Student: The surface this antibody Fv covers is a helical face, rich in acidic side chains, on a ribbon-helix-helix antitoxin protein from Eubacteriales.

Target: MVKDAYDMFFKNISMQFHDDSLVNALVEDAEELAKYGEKRVALENFLENVLANEVTISKEAVTLAEKAFSDAPNDYDIEIINELKKTDVT

Starting design: VH: EVQLVESGAEVVKPGASVKMSCKASGYTFTHFPMHWIKQTPGQGLEWIGAISPKSGYTSYTQKFKVKATLTSDKSSSTAYMQLSSLTSEDSAVYFCARYDKITRYGLAYWGQGTSVTVSS VL: DIVMTQSPASLTVSLGQRATISCRASKSYGKPLDRHLHWYQQRPGQPPKLLIYLISNLASGVPARFNGSGSGTDFTLNIHPVEEEDAATYYCQHNNIYPGTFGSGTKLEIK

Folding the sequences together gives this model.
Amino acid sequence: MVKDAYDMFFKNISMQFHDDSLVNALVEDAEELAKYGEKRVALENFLENVLANEVTISKEAVTLAEKAFSDAPNDYDIEIINELKKTDVT
Amino acid sequence: EVQLVESGAEVVKPGASVKMSCKASGYTFTHFPMHWIKQTPGQGLEWIGAISPKSGYTSYTQKFKVKATLTSDKSSSTAYMQLSSLTSEDSAVYFCARYDKITRYGLAYWGQGTSVTVSS
Amino acid sequence: DIVMTQSPASLTVSLGQRATISCRASKSYGKPLDRHLHWYQQRPGQPPKLLIYLISNLASGVPARFNGSGSGTDFTLNIHPVEEEDAATYYCQHNNIYPGTFGSGTKLEIK
């Protein structure tokens, strides 16, 4: 997992959504998994719930998530990114 | 091994409240949300909601937003559900459940169920 | 939120035959999330048991006569050949951290 892109992704999310209770909860859940070395699962779970709850994240955030997965690409994570690219971004 | 142990059966009067518990063991309690499910006798499963033990965030199906309150206590690894203003429609079995990382949100672990009977 | 519709509500099947249970989601969230479709078996007096996860993967200890399939919004549970121990209620579910939704259930009886 590309660590700098992962960190920049969640920084971008926190700046955009600092007052959103759902997104803040999802970020805290991701931080918990990351403490135990599960950063890839943390990012996957976060993005899955962004999609499930129809949260619109910026194009910059989608690009950072794609970069974070780029060191070990798999079909599932590519599908997540492709789905995010279909939504309206801000 | 993961275990979810729920509190015992409750017989309560209409208009009262009840609070049931789900004690978790065999994993780090803050790693997974706890889900709560209602089953009416002989009928289907209804997803009530879930709580993140780390953040305390709760999400409910609209039907249960007023009826149910989910809380948790990290120090005892216990999740709670309170049901308020009980009516006969609240008589049911209530399950806590947790998904597994491998099952990708499939609820692999279930409590044994807490039976609530609302009667006069 | 997704609404999950199961059919039929009940089903009686002869021993050794095929049981087919359908589950339909009210919308698609796209390919990865559509896969978060699970099946549960519940025998009377027991908690539900995870039967199939992610459309088609058998949970531990589930015999190969159970088969899940589908994509998009349409999903199917097949049981072939049906055995007496399969008498139970079956539920589909679309689930994430938030939210989750069960189907209405299908009661299978063996004659």
């Amino acid at each position: 997992m590309v660590k700098d892109a992962y960190d920049m992704f969640f920084k971008n999310i926190s700046m955009q959504f600092h007052d959103d209770s759902l997104v803040n909860a999802l970020v805290e859940d991701a931080e918990e998994l990351a403490k135990y070395g599960e950063k890839r699962v943390a990012l996957e779970n976060f993005l899955e719930n962004v999609l499930a709850n129809e949260v619109t994240i910026s194009k910059e955030a989608v690009t950072l998530a794609e970069k974070a997965f780029s060191d070990a690409p798999n079909d599932y994570d590519i599908e997540i990114i492709n789905e995010l690219k279909k939504t309206d971004v801000t | 091994e993961v275990q979810l142990v729920e509190s015992g059966a409750e017989v309560v009067k209409p208009g009262a409240s009840v609070k049931m518990s789900c004690k978790a063991s065999g994993y780090t309690f803050t790693h997974f949300p706890m889900h709560w499910i209602k089953q009416t006798p002989g009928q289907g499963l209804e997803w009530i909601g879930a709580i993140s033990p780390k953040s305390g965030y709760t999400s409910y199906t609209q039907k249960f937003k007023v009826k149910a309150t989910l809380t948790s206590d990290k120090s005892s690894s216990t999740a709670y559900m309170q049901l308020s203003s009980l009516t006969s429609e609240d008589s049911a079995v209530y399950f806590c459940a947790r998904y597994d990382k491998i099952t990708r949100y499939g609820l692999a672990y279930w409590g044994q169920g807490t039976s609530v009977t609302v009667s006069s | 939120d997704i609404v999950m519709t199961q059919s039929p509500a009940s089903l009686t099947v002869s021993l050794g035959q095929r049981a087919t249970i359908s589950c339909r989601a009210s919308k698609s969230y796209g390919k990865p999330l559509d896969r978060h479709l699970h099946w549960y078996q519940q025998r009377p007096g027991q908690p539900p048991k995870l039967l199939i996860y992610l459309i088609s993967n058998l949970a531990s200890g589930v015999p190969a006569r159970f088969n899940g399939s589908g994509s998009g919004t349409d999903f199917t549970l097949n049981i072939h050949p049906v055995e007496e121990e399969d008498a139970a209620t079956y539920y589909c579910q679309h689930n994430n951290i938030y939210p989750g939704t069960f189907g209405s259930g299908t009661k299978l009886e063996i004659k």

How do I read the results?

Tutor: Every structure and every effect on binding here is computed, not measured. H: and L: mark the heavy and light chains, each numbered sequentially, and unprefixed residues belong to the target. Each trial is compared with the working design, the best so far.

Student: What's the verdict on L:Y29→F, L:I97→L and L:Y98→F?

Tutor: Unfavourable, with much weaker predicted binding. Originally, L:Y29 in CDR-L1 grazes A52 and E83. In CDR-L3, L:I97 and L:Y98 hydrogen-bond through the backbone to N49, and L:Y98 also bonds to N53 and rests against L22 and L26. The variant has no reliable placement, so why such conservative substitutions cost so much is unclear.

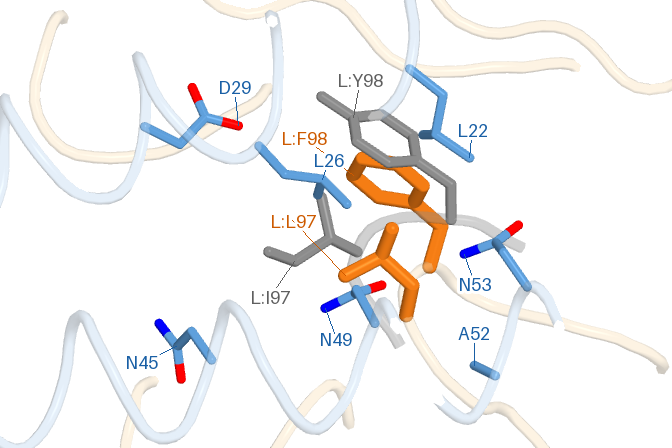
L:Y98→F and L:I97→L laid onto the earlier pose near L22, L26, N49 and N53, with old side chains gray, new ones orange and target residues blue. Only one of the repeated predictions is pictured each time, with dashes for its possible hydrogen bonds; only those that persist from model to model count as bonds in the text.

Student: Does combining H:Y105→F, L:R35→G and L:N96→D weaken binding?

Tutor: Yes, sharply, in the prediction. H:Y105 in CDR-H3 hydrogen-bonds to N45 and E48, L:R35 forms a salt bridge with E79, and L:N96 brushes N49 and A52. The variant's position is too uncertain to read contacts from. Removing a hydroxyl and a positive charge while adding an acid plausibly suits this acidic face poorly.

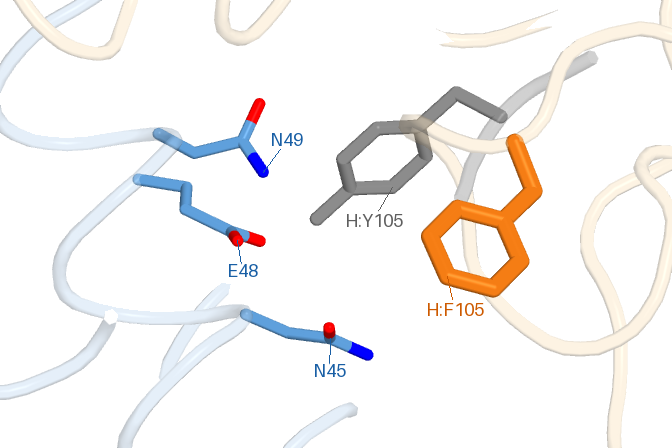
H:Y105→F laid onto the earlier pose beside N45, E48 and N49.

Student: Is H:H31→F with H:S55→Y better, worse or the same?

Tutor: Far worse, as modelled. H:H31 in CDR-H1 lies against E32 and Y36, and H:S55 in CDR-H2 against A25 and E28. The larger rings may crowd these sites, but no dependable complex emerges to confirm that.

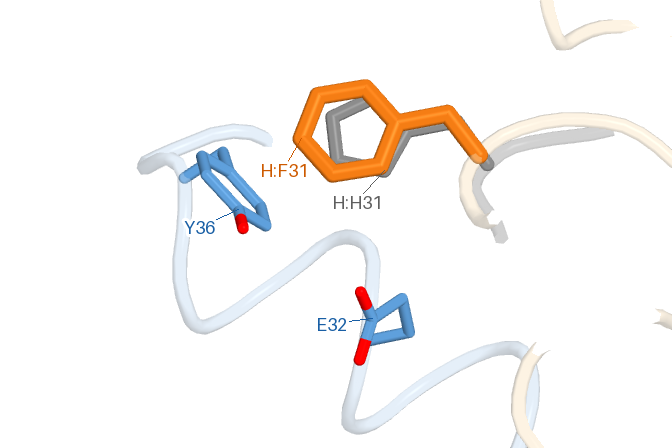
H:H31→F laid onto the earlier pose beside E32 and Y36.

Student: Is a variant with H:H31→S, L:N96→M and L:I97→L worth synthesizing for tighter binding?

Tutor: Likely yes. Predicted binding improves greatly, and it becomes the working design. H:S31 hydrogen-bonds to E32, where histidine only packed. L:M96 lies along E48 and N49, turning a glancing contact into a firm one. L:L97 keeps the backbone bond to N49 and reaches L26 and D29.

Elsewhere, H:S52 switches its hydrogen bond from D29 to E28, H:Y99 bonds to D29, and H:K101 trades its E38 salt bridge for packing on Y36. A small donor and a closer nonpolar fit may both help. L:I97→L also appears in the first trial, so its companions evidently matter.

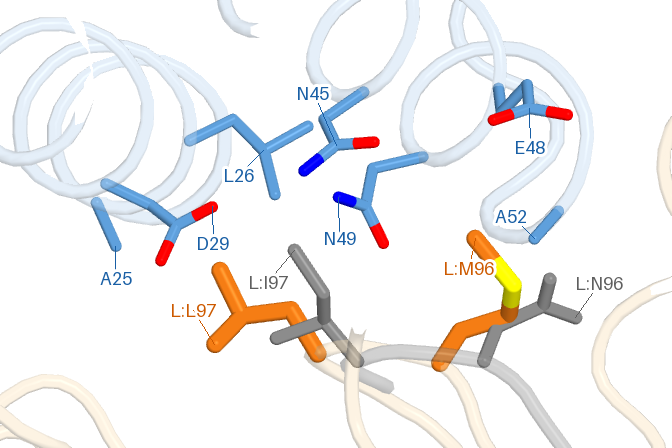
L:I97→L and L:N96→M beside L26, D29, E48 and N49.

Student: Is H:K101→H with L:P99→L going to bind worse?

Tutor: No, the prediction is better, and both substitutions join the working design. In CDR-H3, H:K101 touches L33 and Y36, while histidine keeps only Y36. In CDR-L3, L:P99 scarcely reaches N53, whereas leucine settles against A52. That nonpolar contact may outweigh the lost packing, including that of H:Y105 on D29, but neither substitution is tested alone.

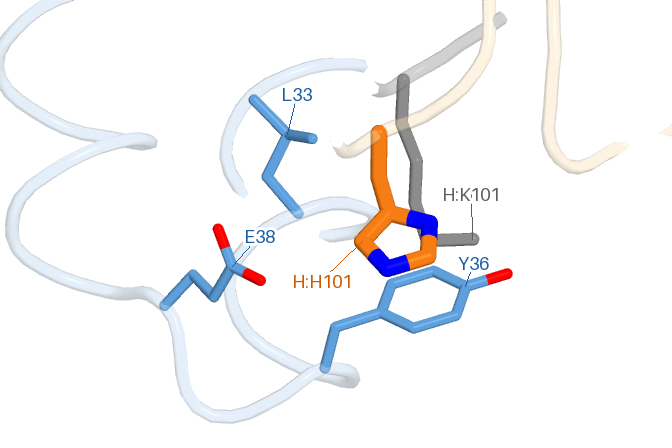
H:K101→H beside L33, Y36 and E38.

Student: Are L:I55→V, L:N95→Q and L:Y98→M likely to hurt the interaction?

Tutor: No, they should help, and all three are carried forward. L:I55 in CDR-L2 and L:N95 in CDR-L3 have no lasting target contact, nor do their replacements. L:Y98 touches A25, and methionine gives that up, so local contacts don't explain the gain. It may be indirect: H:F32 now meets E32, H:S55 exchanges its bond to E28 for one to the S21 backbone, and H:K54 no longer sits near the like-charged K35.

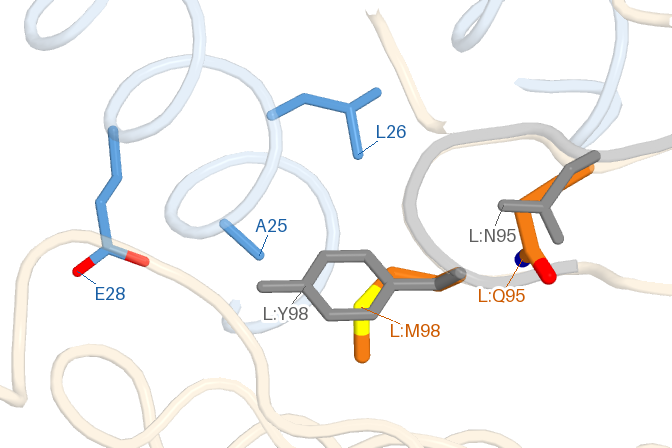
L:Y98→M and L:N95→Q, with A25, L26 and E28.

Student: What's the verdict on H:Y57→N and L:L97→E?

Tutor: Strongly unfavourable for predicted binding. H:Y57 in CDR-H2 covers S21 and L22, but asparagine reaches only S21. L:E97 retains leucine's contacts while placing a negative charge near D29. Repulsion there and the uncovering of L22 are both plausible costs.

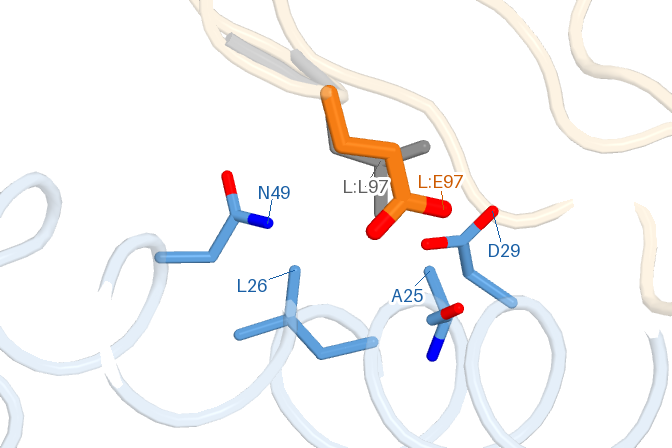
L:L97→E beside L26, D29 and N49.

Student: Does H:T30→S with H:S55→A weaken binding?

Tutor: No, predicted binding looks unaffected, and the working design stays. Neither H:T30 nor its replacement holds a steady contact in CDR-H1. H:A55 loses serine's contacts with S21, keeps N24 and A25, and gains a backbone hydrogen bond to E28. The hydroxyl seems dispensable here, at least when the replacement is small.

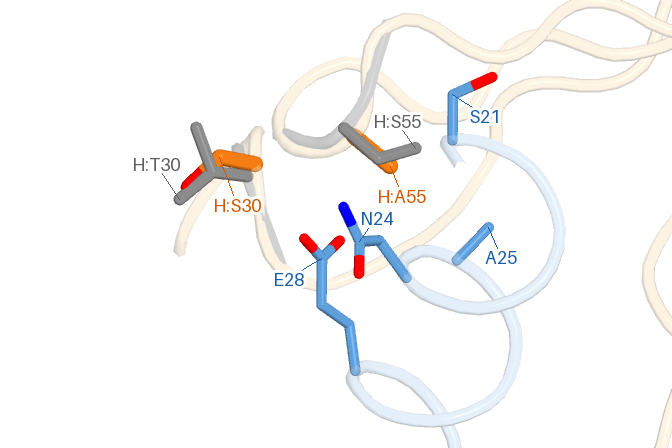
H:S55→A and H:T30→S, with S21, N24, A25 and E28.

Student: Is the variant with H:F32→R, L:L33→Y and L:R35→T better, worse or the same?

Tutor: Worse, by the prediction. H:F32 rests on E32, but arginine only skims E32 and Y36 despite its favourable charge, and neighbouring H:S31 loses its hydrogen bond. In CDR-L1, L:Y33 covers E48, L51 and A52 as leucine does. L:T35 keeps the hydrogen bond to Y76 but loses arginine's packing there and its salt bridge, which in the working design is to E48. The losses at E32 and E48 are the likeliest causes.

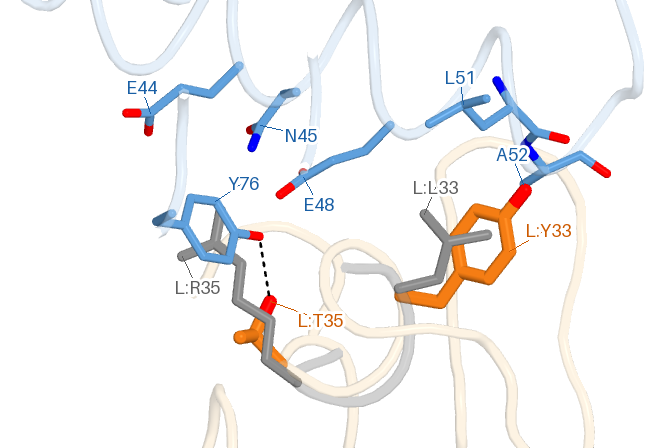
L:L33→Y and L:R35→T beside E48, L51, A52 and Y76.

Student: Is H:Y57→H with L:L33→K worth synthesizing for tighter binding?

Tutor: Probably not, since modelled binding is about unchanged. H:H57 still covers S21 and L22 and adds hydrogen bonds to S21 and the L22 backbone, while H:S55 loses several contacts, perhaps offsetting them. L:K33 packs against E48, L51 and A52 without forming a salt bridge, so its hydrocarbon stem probably stands in for leucine.

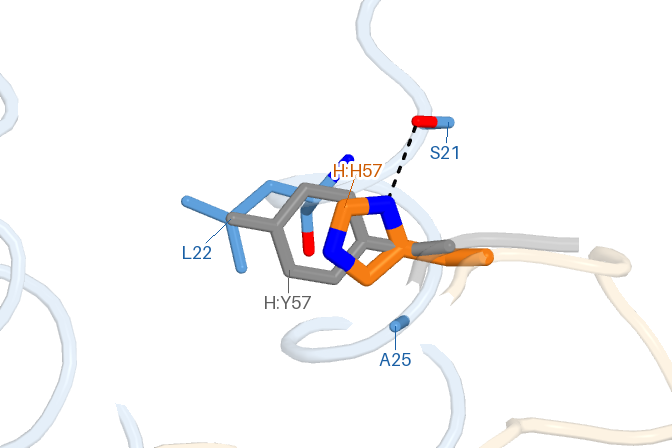
H:Y57→H beside S21, L22 and A25.

Student: Is H:S52→I with H:Y99→K going to bind worse?

Tutor: Yes, that is the prediction. In CDR-H2, isoleucine replaces the hydrogen bond from H:S52 to E28 with packing on A25. In CDR-H3, lysine turns the bond from H:Y99 to D29 into a salt bridge, and H:R104 gains another with E44. However, H:F32 leaves E32 and H:S55 loses its bond to S21. Extra charge pairs apparently don't make up for the lost fit.

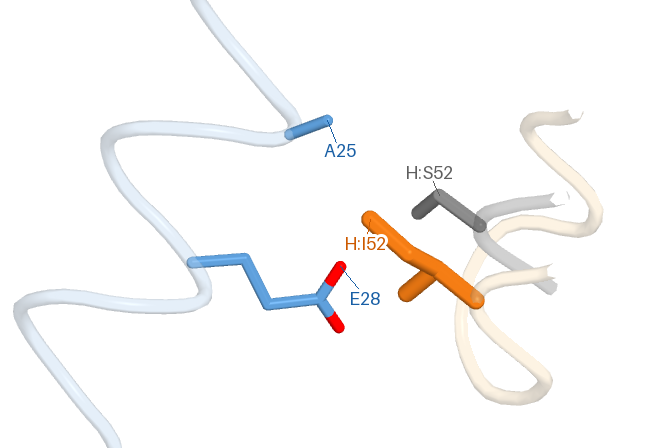
H:S52→I beside A25 and E28.

Student: Are H:R104→F and L:L99→V likely to hurt the interaction?

Tutor: Yes, they likely do. H:R104 in CDR-H3 lies against L33 and hydrogen-bonds to N45. Phenylalanine touches V41 and N45 but has no side-chain donor. The shorter L:V99 only grazes A52 and N53, where leucine sits firmly on A52. Either loss could account for the decline.

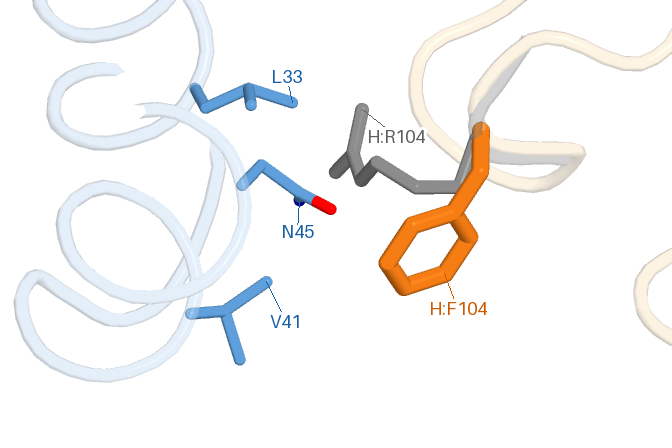
H:R104→F beside L33, V41 and N45.

Student: What's the verdict on L:G30→L and L:M96→I?

Tutor: Unfavourable, with weaker predicted binding. L:G30 in CDR-L1 has no regular contact, and leucine adds only faint ones with L51 and E83. L:I96 keeps N49 and A52 but misses E48, which methionine reaches. H:R104 and L:R35 gain salt bridges with E44, while H:F32 and H:S55 lose contacts. Methionine's reach may matter, or glycine's freedom to shape the loop.

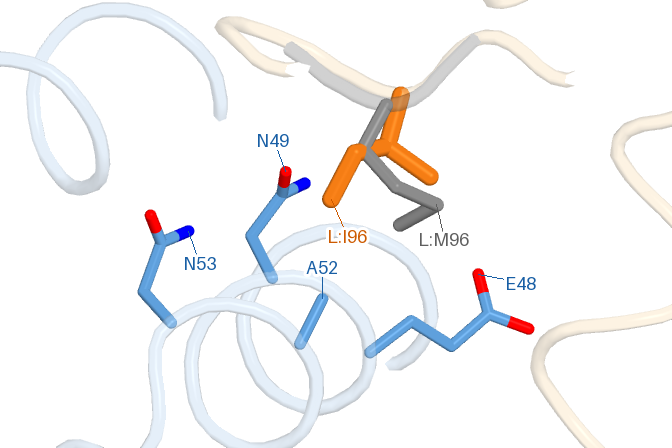
L:M96→I beside E48, N49, A52 and N53.

Student: Does combining H:R104→Y, L:P32→A and L:L97→I weaken binding?

Tutor: Yes, the predicted drop is large. L:P32 in CDR-L1 nestles against Y76 and I80, with a backbone hydrogen bond to Y76. Alanine offers less surface and less rigidity. The other substitutions disturb the bond from H:R104 to N45 and the fit of L:L97 against L26 and D29. These are only possible causes, because the variant can't be placed with confidence.

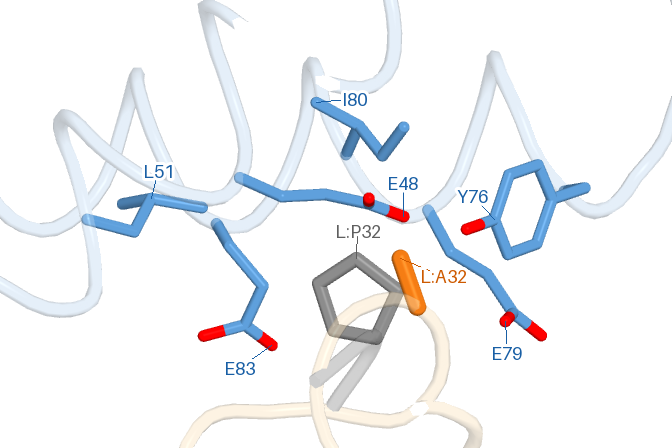
L:P32→A beside Y76, E79 and I80.

Student: Is the variant with H:K54→Q, H:Y105→A and L:R35→K better, worse or the same?

Tutor: Far worse in the prediction, and the antibody sits differently on the target. H:K54 in CDR-H2 lies against E28, whereas glutamine meets E38. H:Y105 hydrogen-bonds to D29 and N49 and packs on D29 and N45, but alanine holds no steady contact. L:K35 pairs with E79 in place of arginine's E48 and Y76. Losing the tyrosine may unseat the interface, though its effect isn't isolated.

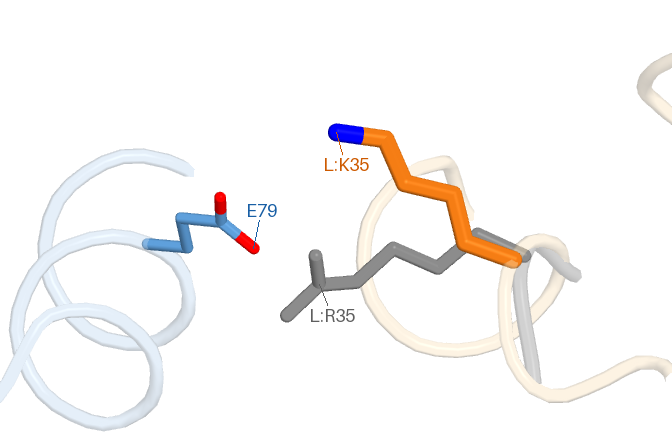
L:R35→K beside E79, with the old binder laid onto the new pose.

Student: Which design is best overall?

Tutor: The working design from the sixth trial, with a confidently modelled interface and far better predicted binding than the start. It carries H:H31→S, H:K101→H, L:I55→V, L:N95→Q, L:N96→M, L:I97→L, L:Y98→M and L:P99→L.

Final design: VH: EVQLVESGAEVVKPGASVKMSCKASGYTFTSFPMHWIKQTPGQGLEWIGAISPKSGYTSYTQKFKVKATLTSDKSSSTAYMQLSSLTSEDSAVYFCARYDHITRYGLAYWGQGTSVTVSS VL: DIVMTQSPASLTVSLGQRATISCRASKSYGKPLDRHLHWYQQRPGQPPKLLIYLVSNLASGVPARFNGSGSGTDFTLNIHPVEEEDAATYYCQHQMLMLGTFGSGTKLEIK

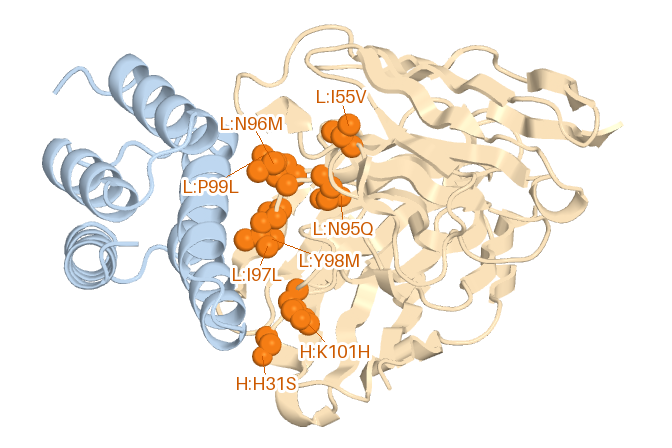
The whole final complex, with the target pale blue, the binder pale orange and side chains that differ from the start as orange spheres.

Student: What does this target want from a binder?

Tutor: The predictions favour hydrogen-bond donors along its acidic and amide side chains: H:S31 at E32, H:S52 at E28, H:Y99 at D29, and H:Y105 between D29 and N49. They favour arginine at H:104 for N45 and at L:35 for E48 and Y76, with L:H36 also bonding to E48.

Around these, they favour close packing: H:F32 on E32, H:H101 on Y36, L:P32 on Y76 and I80, L:M96 along E48, N49 and A52, L:L97 on L26, and L:L99 on A52. There seems to be latitude for serine or alanine at H:55, tyrosine or histidine at H:57, and leucine or lysine at L:33.

They argue against acids at L:96 or L:97, bulky replacements at H:31 and H:55, stripping donors from H:104 or H:105, and gaining salt bridges at the expense of fit. Since the substitutions always come in groups, each single-position preference remains an inference.